The target, a histone deacetylase from Mycobacteriales: MRTNGDYTWYVAYASNMSIARFACYLEGGCPPGATLTYVGARDASPPRASLPITLPGSLFFAGESRAWGGGRAFYDPEIPGPTPARAYLITNEQFADLRAQEPPVYDRLLEIGMHQGFPMLTFTGQHGRKSVAWRRPSQPYLHTIAAGLAETHGWTATAISNYFERLGVNPVKQR

The starting design, a 68-residue minibinder: SYDEEFKTEEDERRYQAYFQKLKRRIREVPKGLSREEIERLVREVMGDDAGNEVIYAKLLRFAEDVLR

Folding the sequences together gives this model.
Amino acid sequence: MRTNGDYTWYVAYASNMSIARFACYLEGGCPPGATLTYVGARDASPPRASLPITLPGSLFFAGESRAWGGGRAFYDPEIPGPTPARAYLITNEQFADLRAQEPPVYDRLLEIGMHQGFPMLTFTGQHGRKSVAWRRPSQPYLHTIAAGLAETHGWTATAISNYFERLGVNPVKQR
Amino acid sequence: SYDEEFKTEEDERRYQAYFQKLKRRIREVPKGLSREEIERLVREVMGDDAGNEVIYAKLLRFAEDVLR
């Protein structure tokens, strides 16, 4: 039995809510719609557990994603949310390897809380929503986030559309 | 700015290759290394590419998380 001791709840708030997408950071491979093949973690074992959570801050889209085109999701704890998310229980070794595979701009570690005696952590950028130019995310990126929301929270298409609209992302509102 | 992604797809591929090499090296090295020892290890992994500051900084952060 693997008894690495320490674990972390890694909190995903965007495309990594999809387990198929997230698994590439553990098992290696090329996520659908991405241009990079990830080498994965030293320990490719699946997360010990996962659960839905809801973050108090807000998601926003900024920067430029080479993999997806358009803006990437970032989390701003200073702007009211909520932001639906998914926590994965992984070893601290897996967490380090995951962090190493995230894009360089995700260099701000946030402690969200504790659950079952383990810290809950996520990554975002150094600048909040008000400090950067908003950038529209691509449709494939939004589809992956939507899949994660349905998978994690059981959200209907209507609920997902309302969430994106609140974030300023909606085909009808692109005018 | 959030435009600090790797500049090219080739740099992204180089990063993945160096990350893979560093993962293998970490299994051969004891924990509790000093920062200077960790920096030397990362430079050894990168070889002539050690001047690529974005790749270097990201690998160094990883190595410090694991080996300090």

The binder's N-terminal loop lies against a largely nonpolar patch around the target's Ala62, Phe74 and Val132, then runs past the target's Arg72 and Arg66. Its first helix meets the target loop carrying Val39, Gly40 and Arg42, and its first and third helices share the target's helical stretch from Ala96 to Gln101.

All structures and changes in binding here come from computation, not experiment. Each mutant is made from the best binder so far, the incumbent, and compared with it.

Tyr2 to Glu is predicted to be strongly deleterious. The tyrosine rests among the target's Phe60, Ala62, Phe74 and Val132 and hydrogen bonds to the target backbone from Gly125 to His127. The mutant cannot be placed reliably, but a charged carboxylate is probably a poor substitute for a ring in such greasy surroundings.

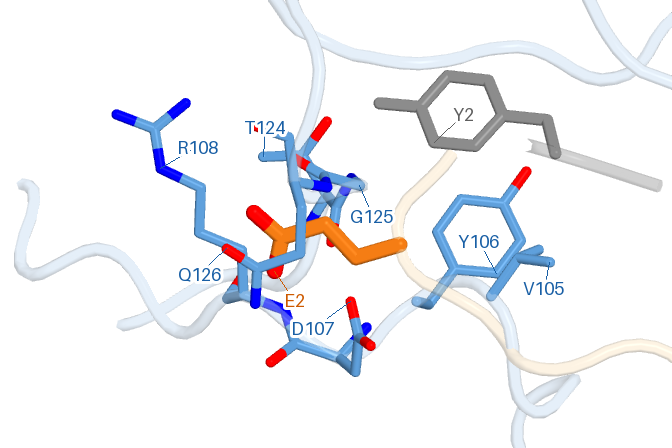
Tyr2 to Glu laid onto the earlier pose, with the old side chain gray, the new one orange, and target residues including Val105, Asp107 and Gly125 blue. The close-ups each come from a single predicted structure, whose polar contacts are dashed; the text counts only contacts that most of the models share.

Thr8 to Glu is predicted to bind far more weakly. This loop threonine only grazes the target's Arg66, and an acid near an arginine might look attractive. Yet the model finds no dependable binding position, a loss that so faint a contact does not explain.

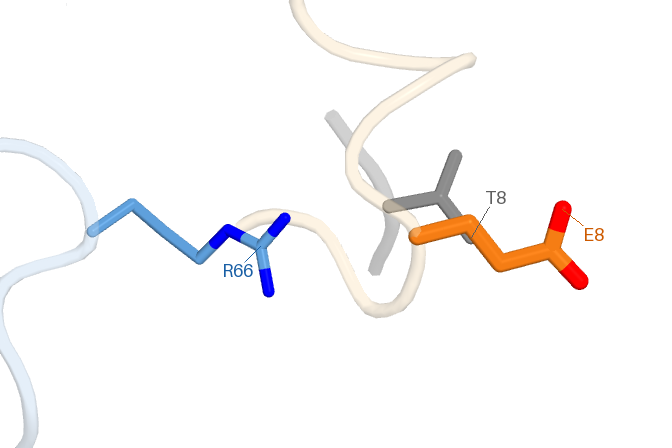
Thr8 to Glu, beside the target's Arg66.

Val66 to Leu is computed to be highly unfavorable. The valine, near the end of the third helix, leans against the target's Arg42. Leucine is just as nonpolar but longer and differently branched, so it may not fit, although the mutant complex is too uncertain to confirm that.

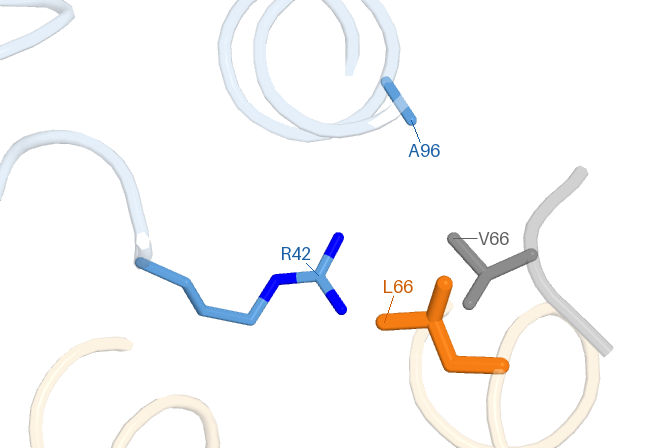
Val66 to Leu, with the target's Arg42 and Ala96.

For Glu5 to Lys, the prediction is much weaker binding. The glutamate ties the N-terminal loop to the target's Arg72 through a salt bridge. Lysine would put two positive charges together, which may be why no convincing complex emerges.

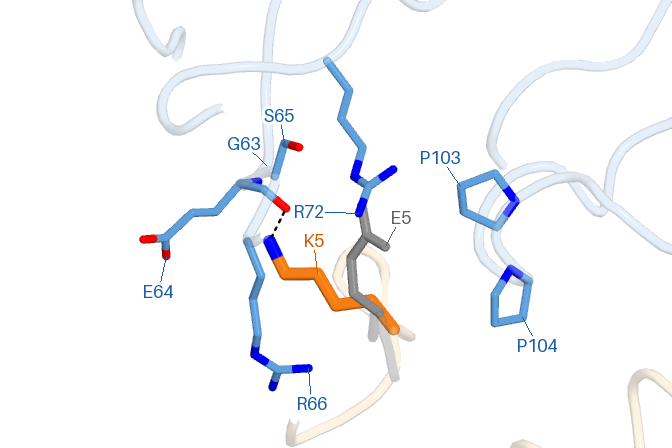
Glu5 to Lys, near the target's Glu64, Arg66 and Arg72.

Lys7 to Phe is predicted to be severely deleterious. The lysine hydrogen bonds to the target's Arg66 through its own backbone, which phenylalanine could in principle also do. The binder's placement becomes uncertain all the same, and the contacts offer no clear reason.

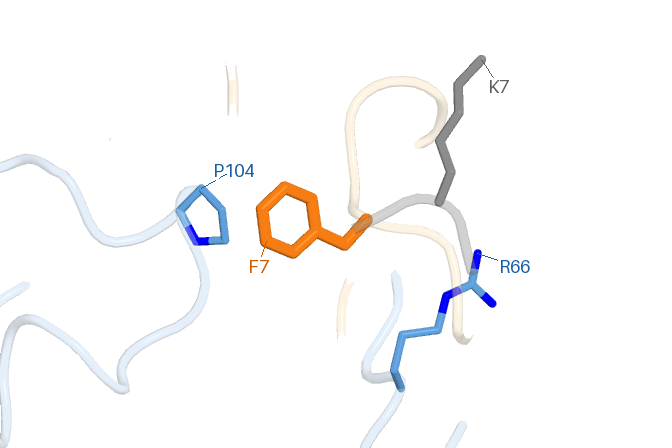
Lys7 to Phe, with the target's Arg66 and Pro104.

Glu4 to Phe together with Lys23 to Glu is computed to be very unfavorable. Glu4 only brushes the target's Pro104 and Val105, while Lys23, on the first helix, donates a hydrogen bond to the target's Gly40 backbone and lies along its Arg42. Glutamate cannot donate that bond, but with paired mutations and no trustworthy structure, neither can be singled out.

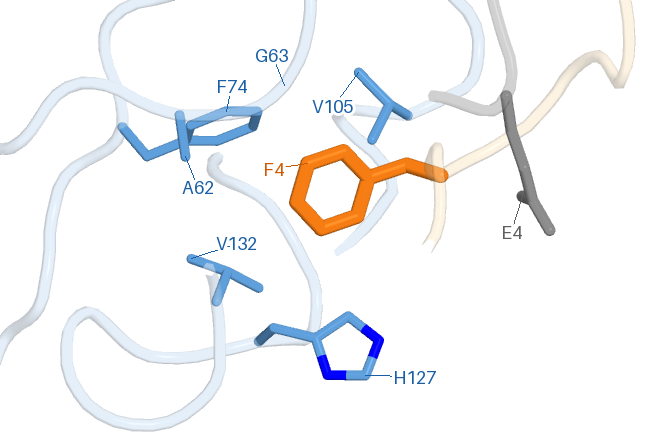
Glu4 to Phe, with target residues including Phe74, Val105 and His127.

Val54 to Tyr is predicted to bind much more weakly. The valine makes a compact nonpolar contact from the third helix to the target's Pro104. A phenol ring may be too bulky there, though the mutant has no reliable position in which to check this.

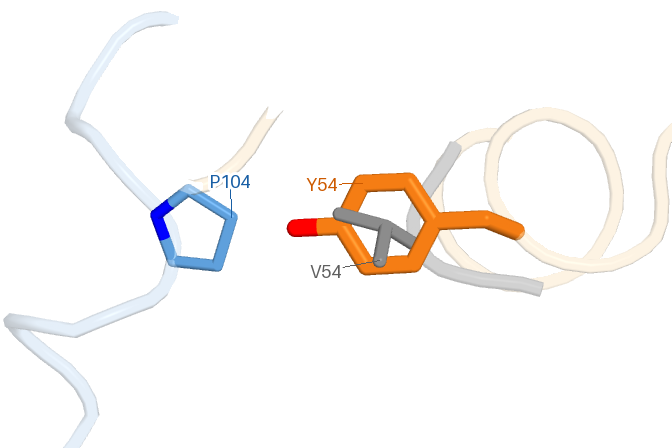
Val54 to Tyr, beside the target's Pro104.

Lys23 to Phe is predicted to be strongly deleterious. It leaves the binding geometry unresolved. A phenyl ring could conceivably lie against the target's Arg42 as the lysine does, but it has no donor for the target's Gly40 backbone, which plausibly contributes to the loss.

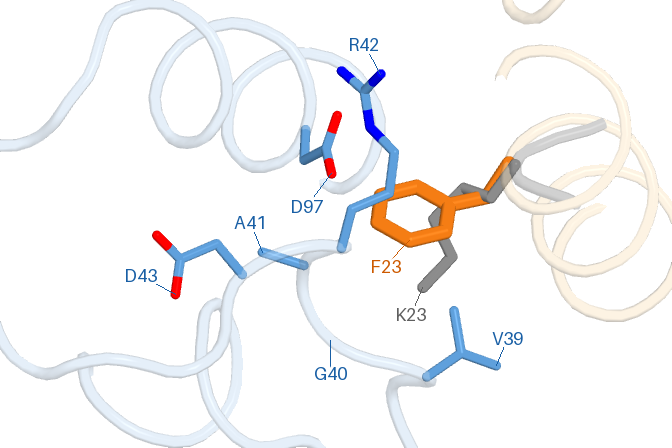
Lys23 to Phe laid onto the earlier pose, near the target's Gly40, Arg42 and Asp97.

With Glu5 to Ile, the computed effect is highly unfavorable. Isoleucine cannot form the salt bridge to the target's Arg72, and the complex is again poorly defined. Since an uncharged residue fares badly as well as a positive one, losing the acid seems to be costly even without charge repulsion.

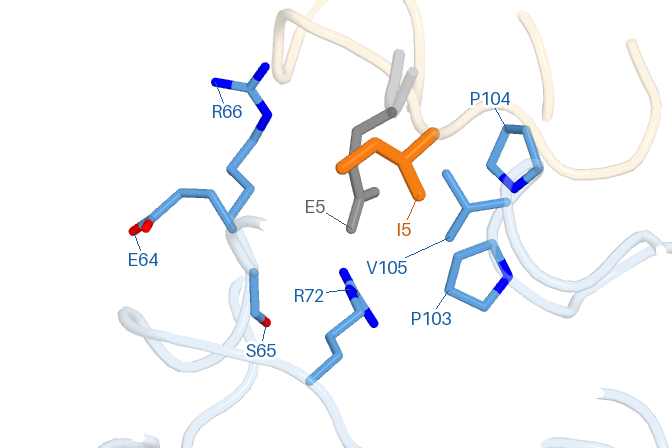
Glu5 to Ile laid onto the earlier pose, with the target's Arg66, Arg72 and Val105.

Tyr2 to Leu is predicted to bind more weakly, though the drop is smaller than with glutamate. No dependable placement is found. Leucine suits the nonpolar character of the patch around the target's Phe74, but lacks both the tyrosine's flat ring and its hydroxyl, so hydrophobicity alone appears insufficient.

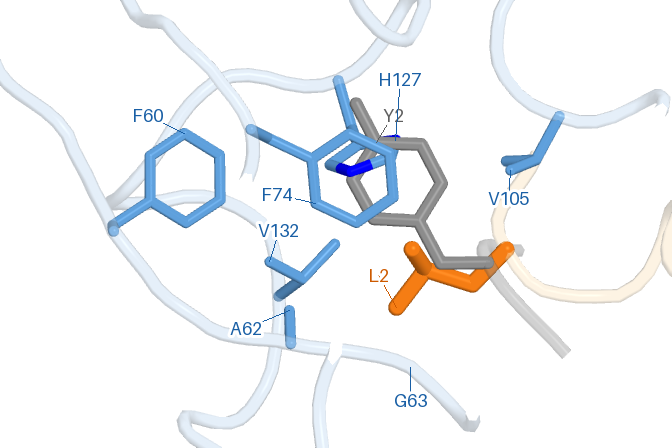
Tyr2 to Leu, among the target's Phe60, Ala62, Phe74 and Val132.

Tyr2 to Phe combined with Thr8 to Ser is predicted to be beneficial, and this mutant replaces the starting design as the incumbent. Phe2 gives up the tyrosine's hydrogen bonds but stays against the target's Ala62, Phe74 and Val132, and now meets its Gly63 and Val105. Ser8, like the threonine, hardly engages the target's Arg66.

Elsewhere, the binder's Glu5 gains contact with target Val105 and its Lys58 with target Pro104, while its Gln16 loses target Leu36. The contacts suggest that a ring without the hydroxyl settles well into the nonpolar patch, but neither mutation is tested alone, so the credit belongs to the pair.

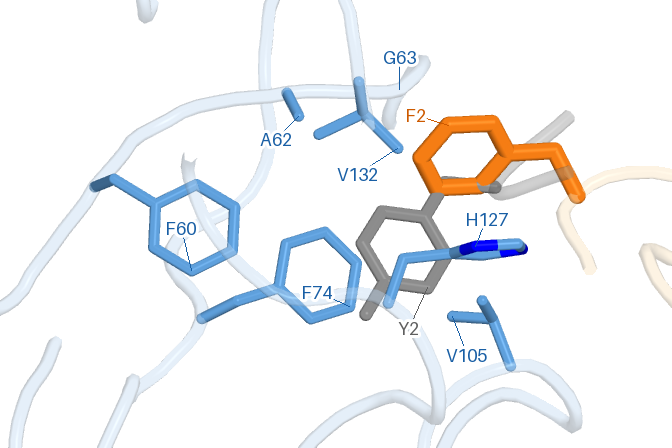
Tyr2 to Phe, among the target's Ala62, Gly63, Phe74, Val105 and Val132.

Phe62 to Tyr is predicted to bind more tightly and is carried forward. This ring on the third helix keeps its seat on the target's Ala96, Asp97 and Ala100, and the added hydroxyl hydrogen bonds to the target's Arg42 and Asp97. The likely advantage is that charged partners already sit at the ring's edge, so polar bonds come with no sacrifice of packing.

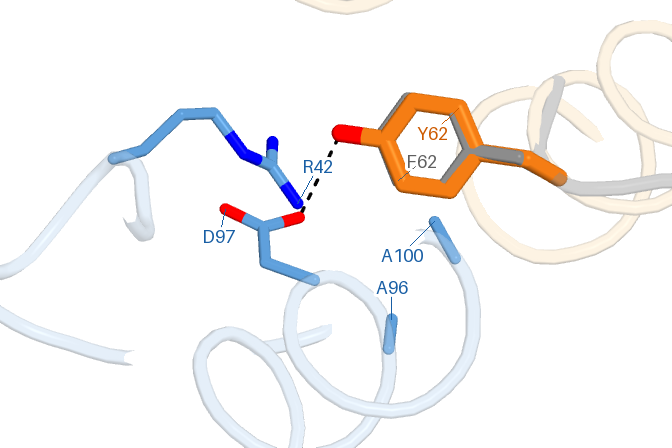
Phe62 to Tyr, with the target's Arg42, Ala96, Asp97 and Ala100.

Phe19 to Trp plus Lys23 to Leu is computed to be strongly unfavorable. Tryptophan covers the same target residues as the phenylalanine: Val39, Asp97, Ala100 and Gln101. Leucine still touches the target's Arg42 but loses the bond to its Gly40.

The binder's Gln16 and Lys58 also lose their bonds to the target backbone at Val39 and Ala100, respectively. Lys58 gains one at target Arg99, but the binder's Arg61 comes close to that same positive residue. Either the larger ring or the missing donor could be unsettling the interface.

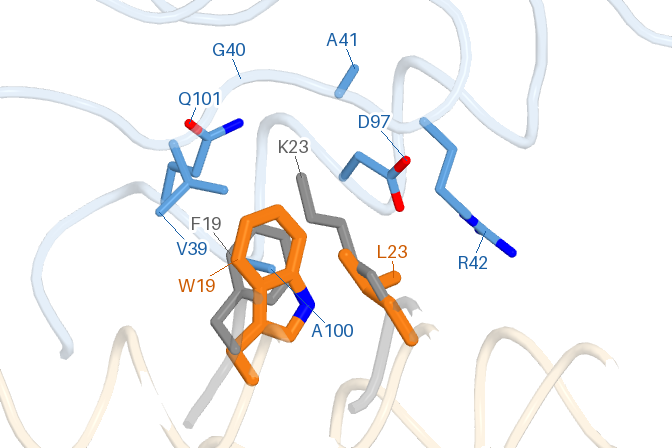
Phe19 to Trp and Lys23 to Leu, with target residues including Val39, Gly40, Arg42 and Asp97.

Lys23 to Gln is predicted to be beneficial and joins the incumbent. Glutamine preserves the bond to the target's Gly40 backbone and the contact with its Arg42, and adds a hydrogen bond to its Asp97. The amide thus links the target's loop and helix. Removing a positive charge from beside that arginine may help too.

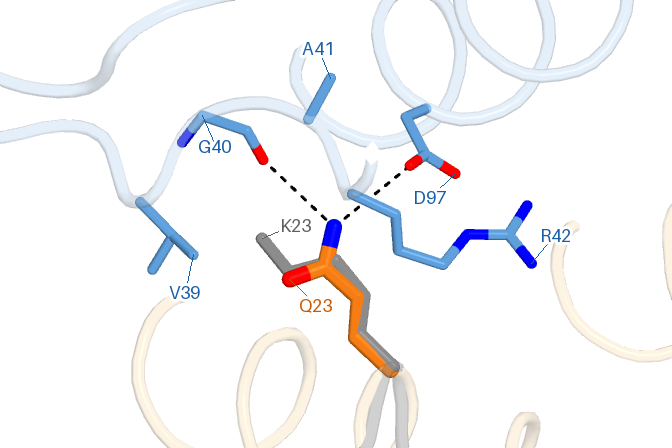
Lys23 to Gln, with the target's Gly40, Arg42 and Asp97.

Gln23 to Asn is predicted to bind far more weakly. Asparagine still touches the target's Arg42, but the bonds to its Gly40 and Asp97 both disappear. The amide is the same and the side chain just one methylene shorter, which points to reach as a requirement here.

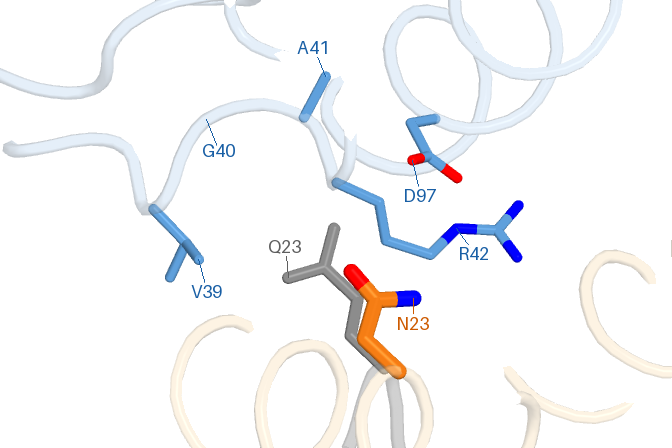
Gln23 to Asn, with the target's Gly40, Arg42 and Asp97.

Ile26 to Val is predicted to be neutral, so the incumbent keeps isoleucine. On the first helix, a glancing contact with the target's Arg42 becomes a fuller one, and the binder's Asp65 gains a salt bridge to the target's Arg99. Neither translates into a clear computed advantage.

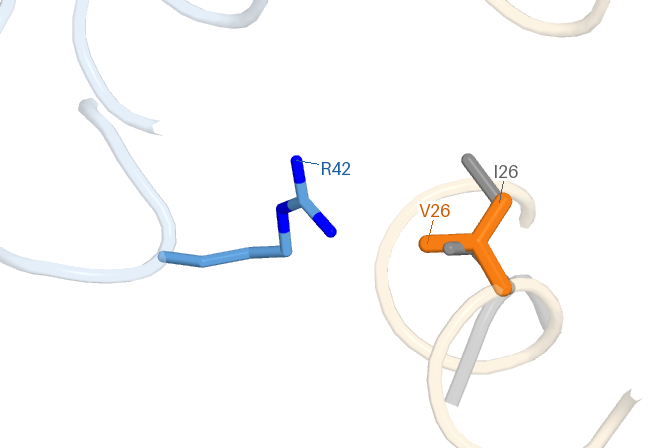
Ile26 to Val, beside the target's Arg42.

Arg27 to Gln leaves predicted binding about the same and is not kept. The arginine bonds to the backbone of the target's Arg42 in the starting design, but scarcely reaches that residue in the incumbent. Glutamine rests against it more fully, in what seems to be a peripheral contact.

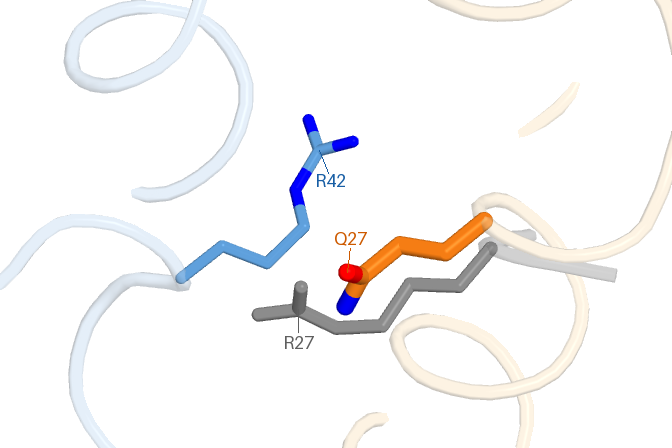
Arg27 to Gln, beside the target's Arg42.

Phe19 to Val is predicted to be neutral, and phenylalanine stays. Valine retains the target's Val39 but no longer reaches its Asp97, Ala100 or Gln101. The binder also loses Gln16's packing against target Val39, Tyr62's against target Ala96, and Gln23's bond to target Asp97. The contacts do not explain this tolerance, and it cautions against crediting the earlier glutamine gain to the Asp97 bond alone.

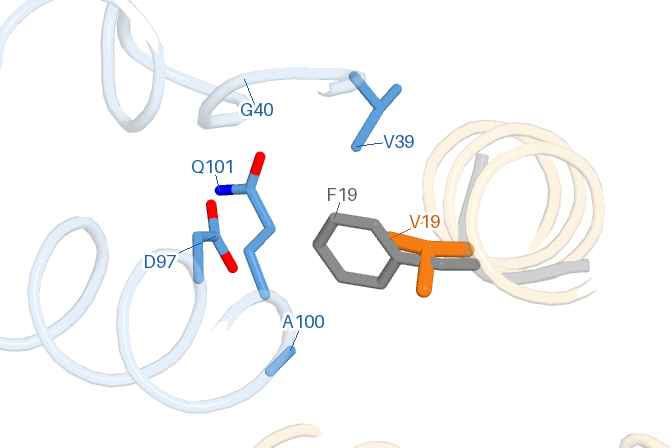
Phe19 to Val, with the target's Val39, Asp97, Ala100 and Gln101.

The best design overall carries Tyr2 to Phe, Thr8 to Ser, Lys23 to Gln and Phe62 to Tyr. Its interface is modelled with confidence, and it is predicted to bind much more tightly than the starting design.

Its sequence: SFDEEFKSEEDERRYQAYFQKLQRRIREVPKGLSREEIERLVREVMGDDAGNEVIYAKLLRYAEDVLR

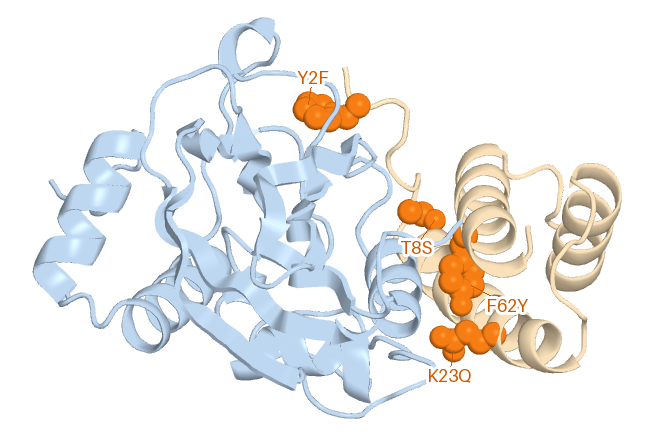
The whole final complex, with the target pale blue, the binder pale orange, and the side chains that differ from the start as orange spheres.

In the binder's N-terminal loop, the predictions favor an aromatic ring at position 2 for the target's Ala62, Phe74, Val105 and Val132, with phenylalanine, paired with Ser8, doing best. They also favor an acid at position 5 facing the target's Arg72. The backbone of binder residues 6 and 7 holds the target's Arg66.

On the helices, they favor a donor at position 23 long enough to reach the target's Gly40 backbone, preferably glutamine, and tyrosine at position 62 to cover the target helix while bonding to Asp97. The binder's Tyr15, Gln16 and Lys58 add bonds to the target backbone, though no mutant tests them. Positions 19, 26 and 27 each tolerate a smaller residue without a clear gain.

The predictions argue against glutamate or leucine at binder position 2, loss of the acid at 5, and short or nonpolar side chains at 23. They also disfavor enlarging the binder's Val54 or Val66, and placing phenylalanine at 7 or glutamate at 8, however modest the existing contacts look.